# Reading side-chain replacements in a minibinder for a PsbP domain protein

The target is a PsbP C-terminal domain-containing protein from Acidimicrobiia.

Target sequence: MRLPSWARAVPLVLVATAVLAAGCGRSGYEYVENDDETVFVKIPEDWQVVSEGAVNFTIAPDDDIQPIYGEFVWPWRAEFDAAPSGLAGSFDHVQGYVEVQPVDRRMQAQVRPDLFFPELTVDPGLVEQVRHDLVTIGDVSGHRMAWKQVAADGETFVSDRLVLIDSLGSKVYHLHVVCTLGCYNANLAEINEVMRTFTVED

Starting binder sequence: PTKKEILLFYAQTIARSQPFSSAQLKKIKAAQQKLIKKTDVDDIKKLDELVVKLAEAAVEITGGNEVTKEFLRQMFQHAADEIQ

Folding the sequences together gives this model.
Amino acid sequence: MRLPSWARAVPLVLVATAVLAAGCGRSGYEYVENDDETVFVKIPEDWQVVSEGAVNFTIAPDDDIQPIYGEFVWPWRAEFDAAPSGLAGSFDHVQGYVEVQPVDRRMQAQVRPDLFFPELTVDPGLVEQVRHDLVTIGDVSGHRMAWKQVAADGETFVSDRLVLIDSLGSKVYHLHVVCTLGCYNANLAEINEVMRTFTVED
Amino acid sequence: PTKKEILLFYAQTIARSQPFSSAQLKKIKAAQQKLIKKTDVDDIKKLDELVVKLAEAAVEITGGNEVTKEFLRQMFQHAADEIQ
């Protein structure tokens, strides 16, 4: 009588099952990366990339303002949403994006880091800064700031933004996450890991 | 760059800092360009009126309330002050 093959395989099956169960649904991160591989971030694998690519903001081709702005076509933006499929757009789940904003040569002298944090200009009774870090990655530098805004209905949002600018002001790199205060606090470890993995290789 | 061009850049930057969708941002950008283009931004009274209209347009597009409108109005007011 041969030994039952399941008796010798039971330790392997249990180990393999436990490893697969422990690893499959819990902790993975996936890359979000532009085509020329100059911008990377990792997001949790259970978050969804809901759109990615060039963004065309073209509005009115004959406007005398338009020839001056390279802002109508951004070469890359990726939008992500932590909501399960079919529930997208709720701020009860993390929503965000990563993007590269080119700056028209005529506007580059106007680019200052504080322009991307307009909450700095609002009555301090209406907004609260809950995070501020100075960030440098290679030749780009800027700020991470998180802002809490309380709406009249009592709902509170946290906008957490990493904004980096190259030395010429020719490109602005944005990583933005937003959700309700409860959502932000519950997901802060993941949000911090997303922010930590952001990389520019320019 | 002209005052209108700088103001549009600032107004777009302000809207992007807010929790708005790409579809909403596209509509807001269109409204901002239309409102700024037709405004004499060297007239302080007209510029003050424009600031209110920029906040109103953003709230109408996004479904915001009077508190959201006041946050946006203060941000757009700062942008208007910067071009004076």

Every structure and outcome here comes from computational prediction, not from laboratory measurement.

## 1. Q74F

Binder Q74, in helix 4, rests against target V122 and hydrogen-bonds to the backbone of target D123. True or false: compared with the starting design, Q74F changes predicted binding very little?

False; it deteriorates sharply. Phenylalanine still reaches V122, but its ring cannot make the hydrogen bond, which probably explains the loss. The starting design remains the current lead.

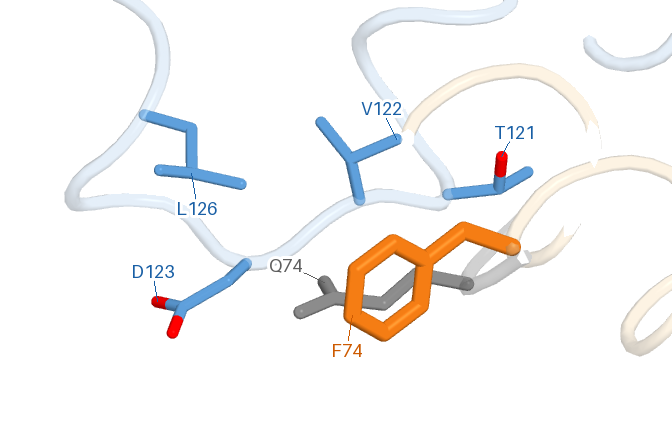
Q74F beside target V122 and D123, with the old side chain gray, the new one orange and target residues blue. Only one of the repeated predictions is pictured each time, with dashes for its possible hydrogen bonds; the text counts only contacts that most of the models share.

## 2. T13L and E70L

Binder T13, in helix 1, lies against target F116, while binder E70, in helix 4, only grazes target L126. Is predicted binding worse or better with T13L and E70L?

Worse. Both leucines keep those neighbors, but elsewhere binder I6, F9 and E82 lose contact with target Q110, V111 and R112, respectively. A bulkier residue 13 may nudge helix 1, though either replacement could be responsible.

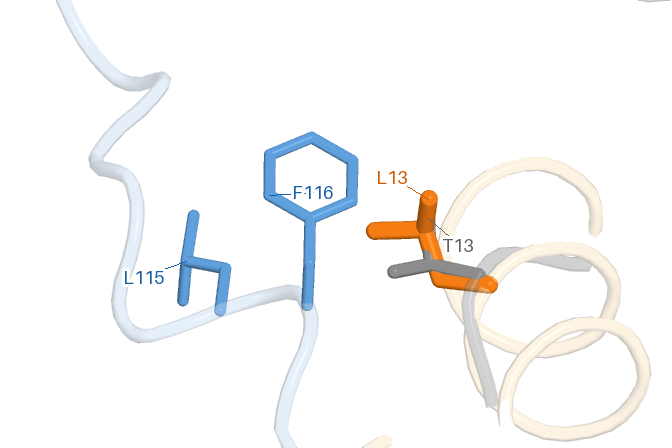
T13L next to target L115 and F116.

## 3. R16N

Binder R16, in helix 1, touches target W74 and makes a backbone hydrogen bond to target Y97. Briefly, what does R16N do to modelled binding?

Next to nothing. Asparagine preserves both interactions, which may be why losing a few contacts elsewhere matters little. The current lead stays.

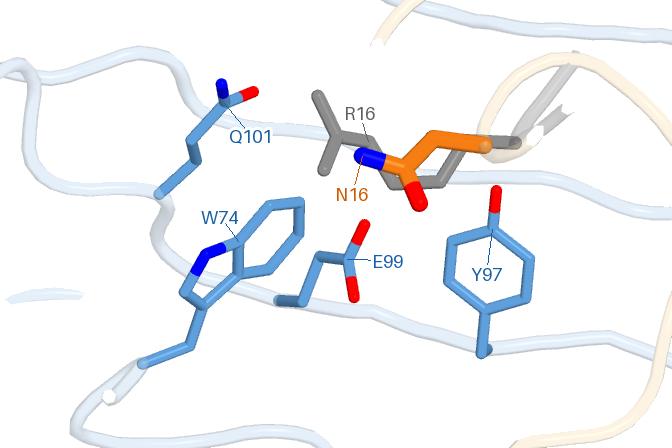
R16N among target W74, Y97, E99 and Q101.

## 4. S22L and T68Q

Binder S22, in helix 2, hydrogen-bonds to target R77 and E79, while binder T68, in helix 4, has no consistent partner. True or false: S22L with T68Q leaves predicted binding much as it is?

False; it improves. L22 trades the hydrogen bonds for nonpolar contact with target V55 and F57, and Q68 reaches target A151 and A152. Binder Y10 also gains a hydrogen bond to target R112. Covering more nonpolar surface plausibly helps, but the credit cannot be divided. This mutant becomes the current lead, carrying both replacements forward.

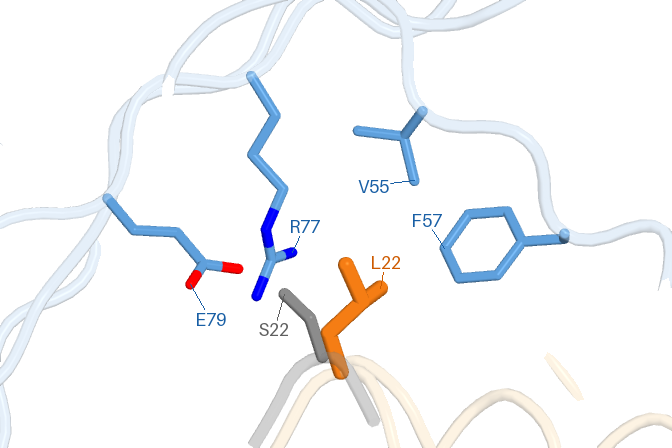
S22L with target V55, F57, R77 and E79.

## 5. I14L and Q74E

Binder I14, in helix 1, sits against target P118. Binder Q74 now hydrogen-bonds to both the backbone and side chain of target D123. Do I14L and Q74E make computed binding worse or better?

Far worse. L14 touches target L115 in place of P118. E74 keeps the backbone bond but brings a negative charge close to that of D123. Repulsion is a likely cause, though the changed packing at position 14 may contribute.

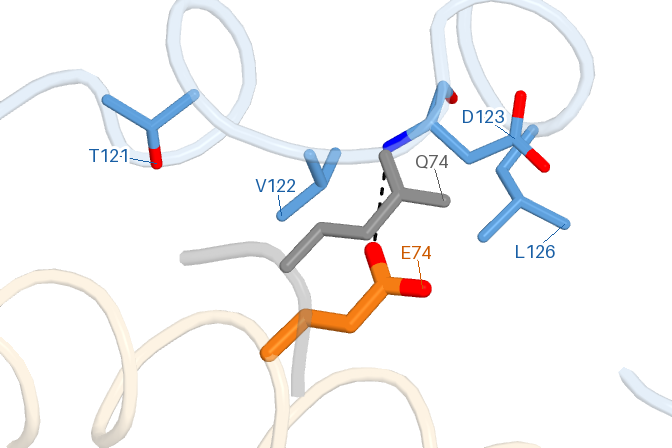
Q74E near target T121, V122, D123 and L126.

## 6. E5D and Q74N

Binder E5, in helix 1, touches target I68 and forms a salt bridge with target R106, while binder Q74 holds target V122 and D123. In short, how do E5D and Q74N affect predicted binding?

They impair it. Each replacement keeps its functional group but is one carbon shorter. The salt bridge and the hydrogen bonds to D123 disappear, leaving only glancing contacts. Reach therefore seems to matter at one or both positions.

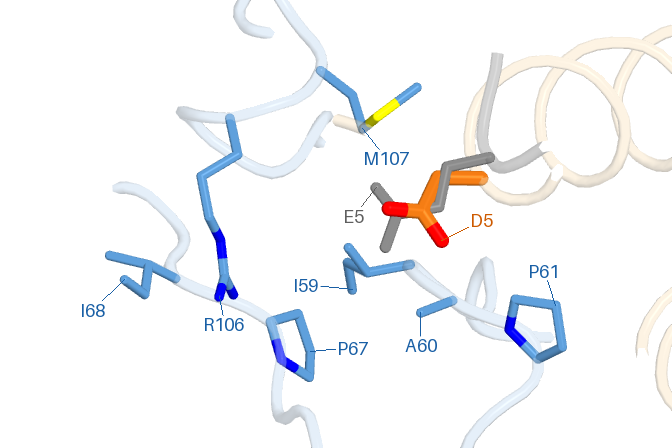
E5D with target A60, P61, I68, R106 and M107.

## 7. L8W and T13M

In helix 1 of the current lead, L8 has no lasting target contact, and T13 nestles against target L115 and F116. Is it true that L8W with T13M hardly alters modelled binding?

No; it falls steeply. W8 finds target I65, but M13 keeps only F116, and binder I6 leaves target Q110. Both mutants that enlarge residue 13 fare worse, suggesting limited room there, although neither isolates that replacement.

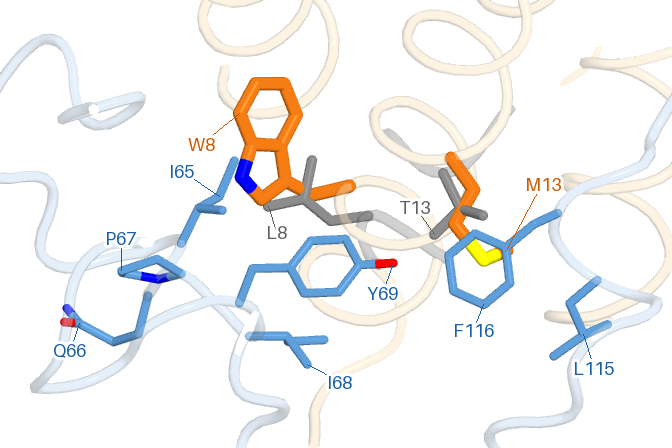
T13M and L8W with target I65, Y69, L115 and F116.

## 8. F9W

Binder F9, in helix 1, fits among target Y69, M107, V111 and L115. Should we expect worse or better binding with F9W?

The prediction is much worse. Tryptophan gains target I68 but loses L115, and binder I6 and Y10 give up their interactions with target Q110. The larger ring probably fits this hydrophobic patch poorly and disturbs its neighbors.

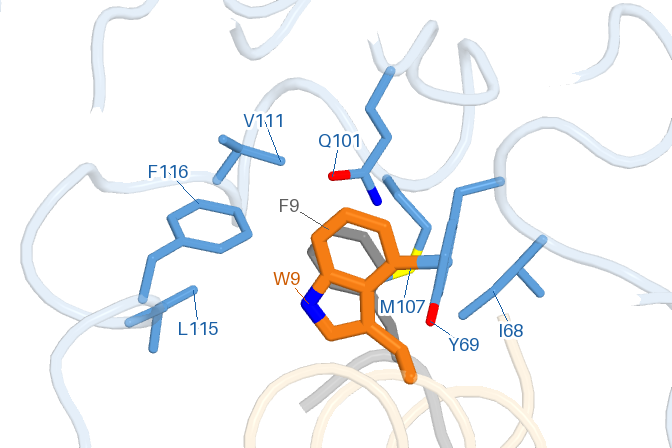
F9W amid target I68, Y69, M107, V111 and L115.

## 9. E5A and Q18N

Binder E5 pairs with target R106, while Q18, in the binder loop after helix 1, only brushes target P118, E119, Q149 and H176. Briefly, what do E5A and Q18N mean for predicted binding?

They impair it severely. A5 still touches target I68 but cannot form the salt bridge, and N18 remains marginal. The missing charge pair is the likelier cause, though Q18N cannot be excluded.

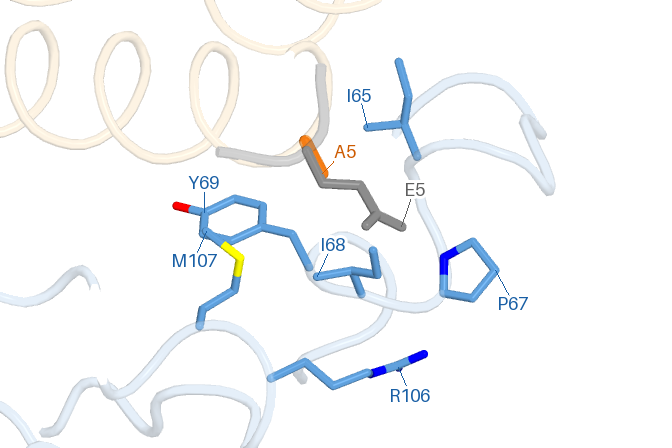
E5A near target I68, Y69, R106 and M107.

## 10. E5K

This mutant changes only binder E5, the neighbor of target I68 and R106. True or false: compared with the current lead, E5K changes computed binding very little?

False; it deteriorates greatly. Lysine retains I68 but sets a positive charge beside R106, and binder F9 loses target M107 and V111 while gaining F116. Together with the aspartate and alanine mutants, this suggests that position 5 needs an acid long enough to reach R106.

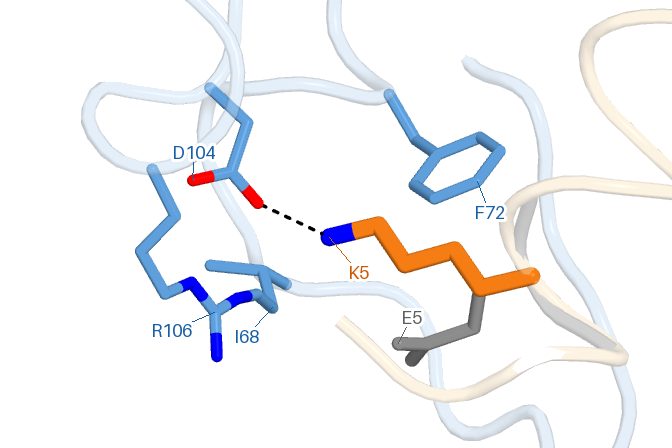
E5K near target I68, D104 and R106, with the old binder laid onto the new pose.

## 11. P19M and Q74V

Binder loop residue P19 tucks against target F91, F157 and V178, and binder Q74 hydrogen-bonds to target D123. Is modelled binding worse or better with P19M and Q74V?

Worse. The binder shifts on the target. M19 loses F157 while adding target Q95, G96, Y97 and H176, and V74 retains only target V122. The wider contact may fail to repay the loss of proline's rigidity or glutamine's hydrogen bonds.

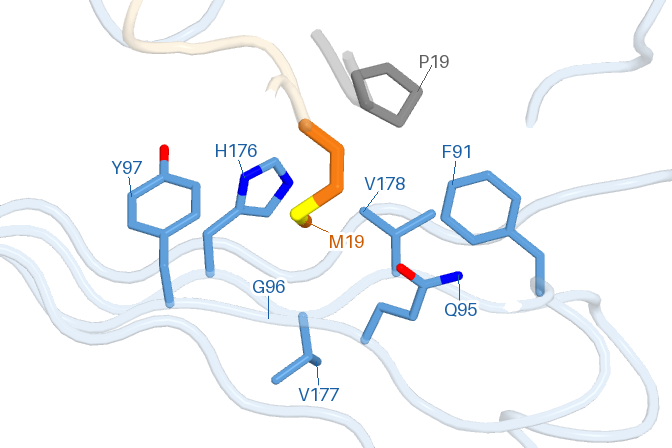
P19M among target F91, Y97, H176 and V178.

## 12. F71I

Binder F71, in helix 4, contacts target E119, V122, V127 and Q149. What does F71I do to predicted binding?

It improves it. Isoleucine exchanges E119 for target L126 and keeps the others, so a compact, branched side chain may suit this largely aliphatic patch better. Elsewhere, binder Q18 gains a hydrogen bond to Q149, and binder R16 and K29 meet target W74 and F72, respectively. Binder Q74 loses its bond to the side chain of target D123 but keeps the backbone one. F71I joins the current lead.

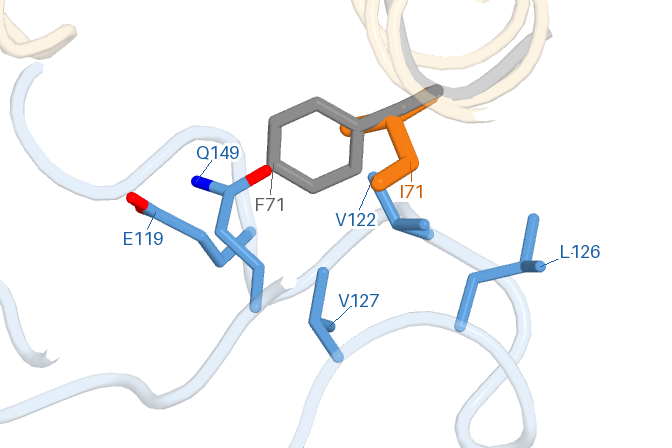
F71I with target E119, V122, L126, V127 and Q149.

## 13. K29E

Binder K29, in helix 2, now leans on target F72. True or false: K29E makes little difference to predicted binding?

True. Glutamate merely skims target F57, and binder R16 loses both a salt bridge to target E99 and an unfavorable approach to target R77. Tolerance of a charge reversal suggests that position 29 contributes little. The current lead keeps lysine.

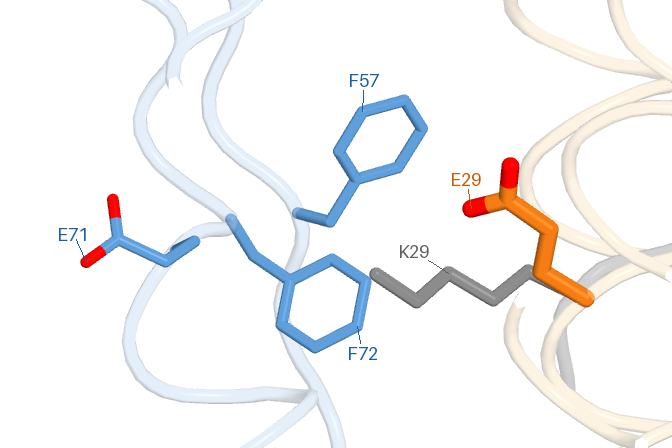
K29E beside target F57, E71 and F72.

## 14. E82D

Binder E82, in helix 4, forms a salt bridge with target R112. Is computed binding worse or better with E82D?

Neither; it is about the same, and the current lead stands. Aspartate still reaches R112, which probably explains why shortening this acid is tolerated.

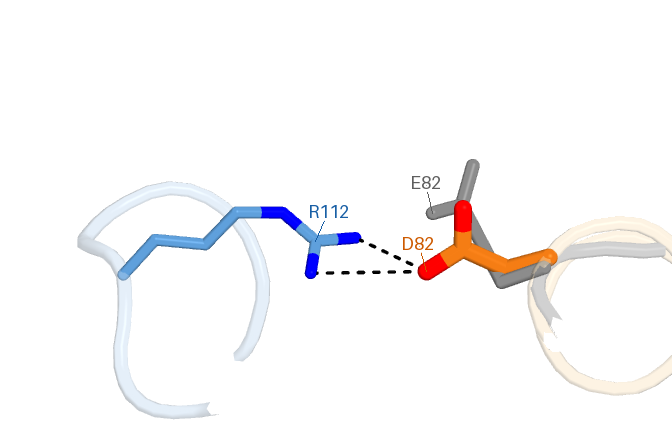
E82D opposite target R112.

## 15. K29Y

Binder K29 still rests on target F72. Briefly, how does K29Y affect modelled binding?

It has no appreciable effect. Tyrosine settles against target F57 instead, and binder Q33 moves from target I65 to I59 and the backbone of A60. These exchanges apparently balance out or matter little, and the replacement is not carried forward.

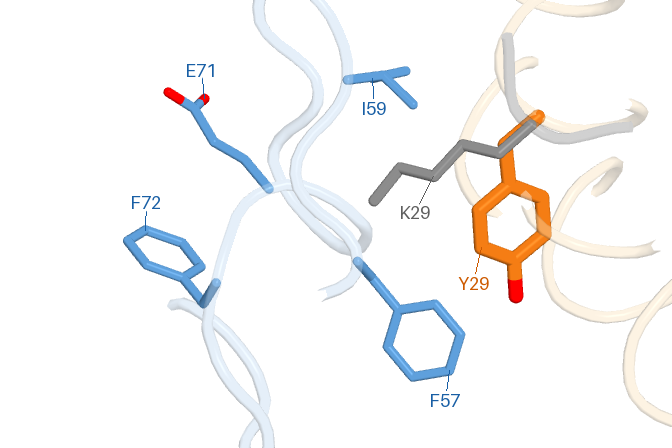
K29Y with target F57, I59, E71 and F72.

## 16. P1F and G64F

P1, at the binder's N terminus, touches target M107, while binder loop residue G64 scarcely reaches target A152. True or false: P1F with G64F leaves predicted binding nearly unchanged?

False; it deteriorates. F1 adds target I68, D104 and R106, while F64 gains nothing. Binder I6 and Y10 lose their hold on target Q110, and binder F9 swaps target V111 for F116. The terminal ring may unsettle helix 1, or the loop may need glycine's flexibility; this mutant cannot distinguish the two.

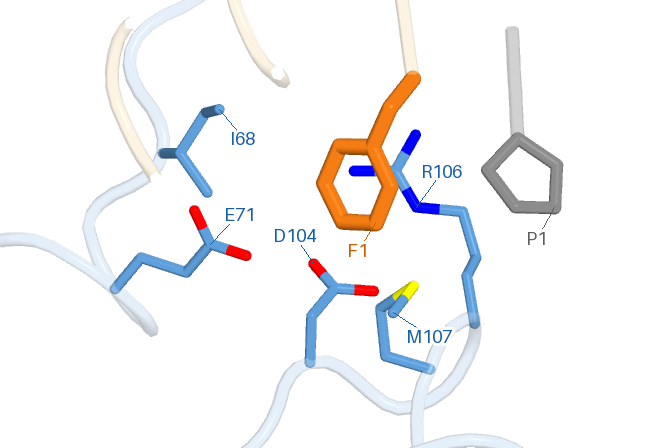
P1F near target I68, D104, R106 and M107.

## What this target wants from a binder

The best design carries S22L, T68Q and F71I, and is predicted to bind far better than the start, with a confidently modelled interface.

Final binder sequence: PTKKEILLFYAQTIARSQPFSLAQLKKIKAAQQKLIKKTDVDDIKKLDELVVKLAEAAVEITGGNEVQKEILRQMFQHAADEIQ

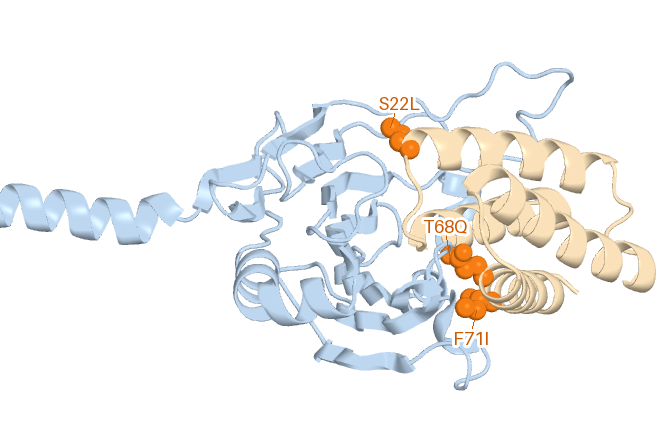
The final complex, with the target pale blue, the binder pale orange and the side chains of S22L, T68Q and F71I as orange spheres.

The predictions favor an interface built on binder helices 1 and 4. Single replacements give the clearest lessons: glutamate at position 5 for target R106, phenylalanine at 9 against target M107 and V111, isoleucine at 71 among target V122, L126 and V127, and glutamine at 74 for the backbone of target D123.

Paired replacements give less certain support to leucine at 22 against target V55 and F57, together with glutamine at 68 beside target A151 and A152. They also suggest keeping binder T13 against target L115 and F116, I14 against target P118, and P19 against target F91, F157 and V178. Binder positions 16, 29 and 82 tolerate the replacements tried.

The predictions argue against placing like charges beside target R106 or D123, shortening the side chains that reach them, and adding bulk along the binding face of helix 1, even when the larger residue touches more of the target.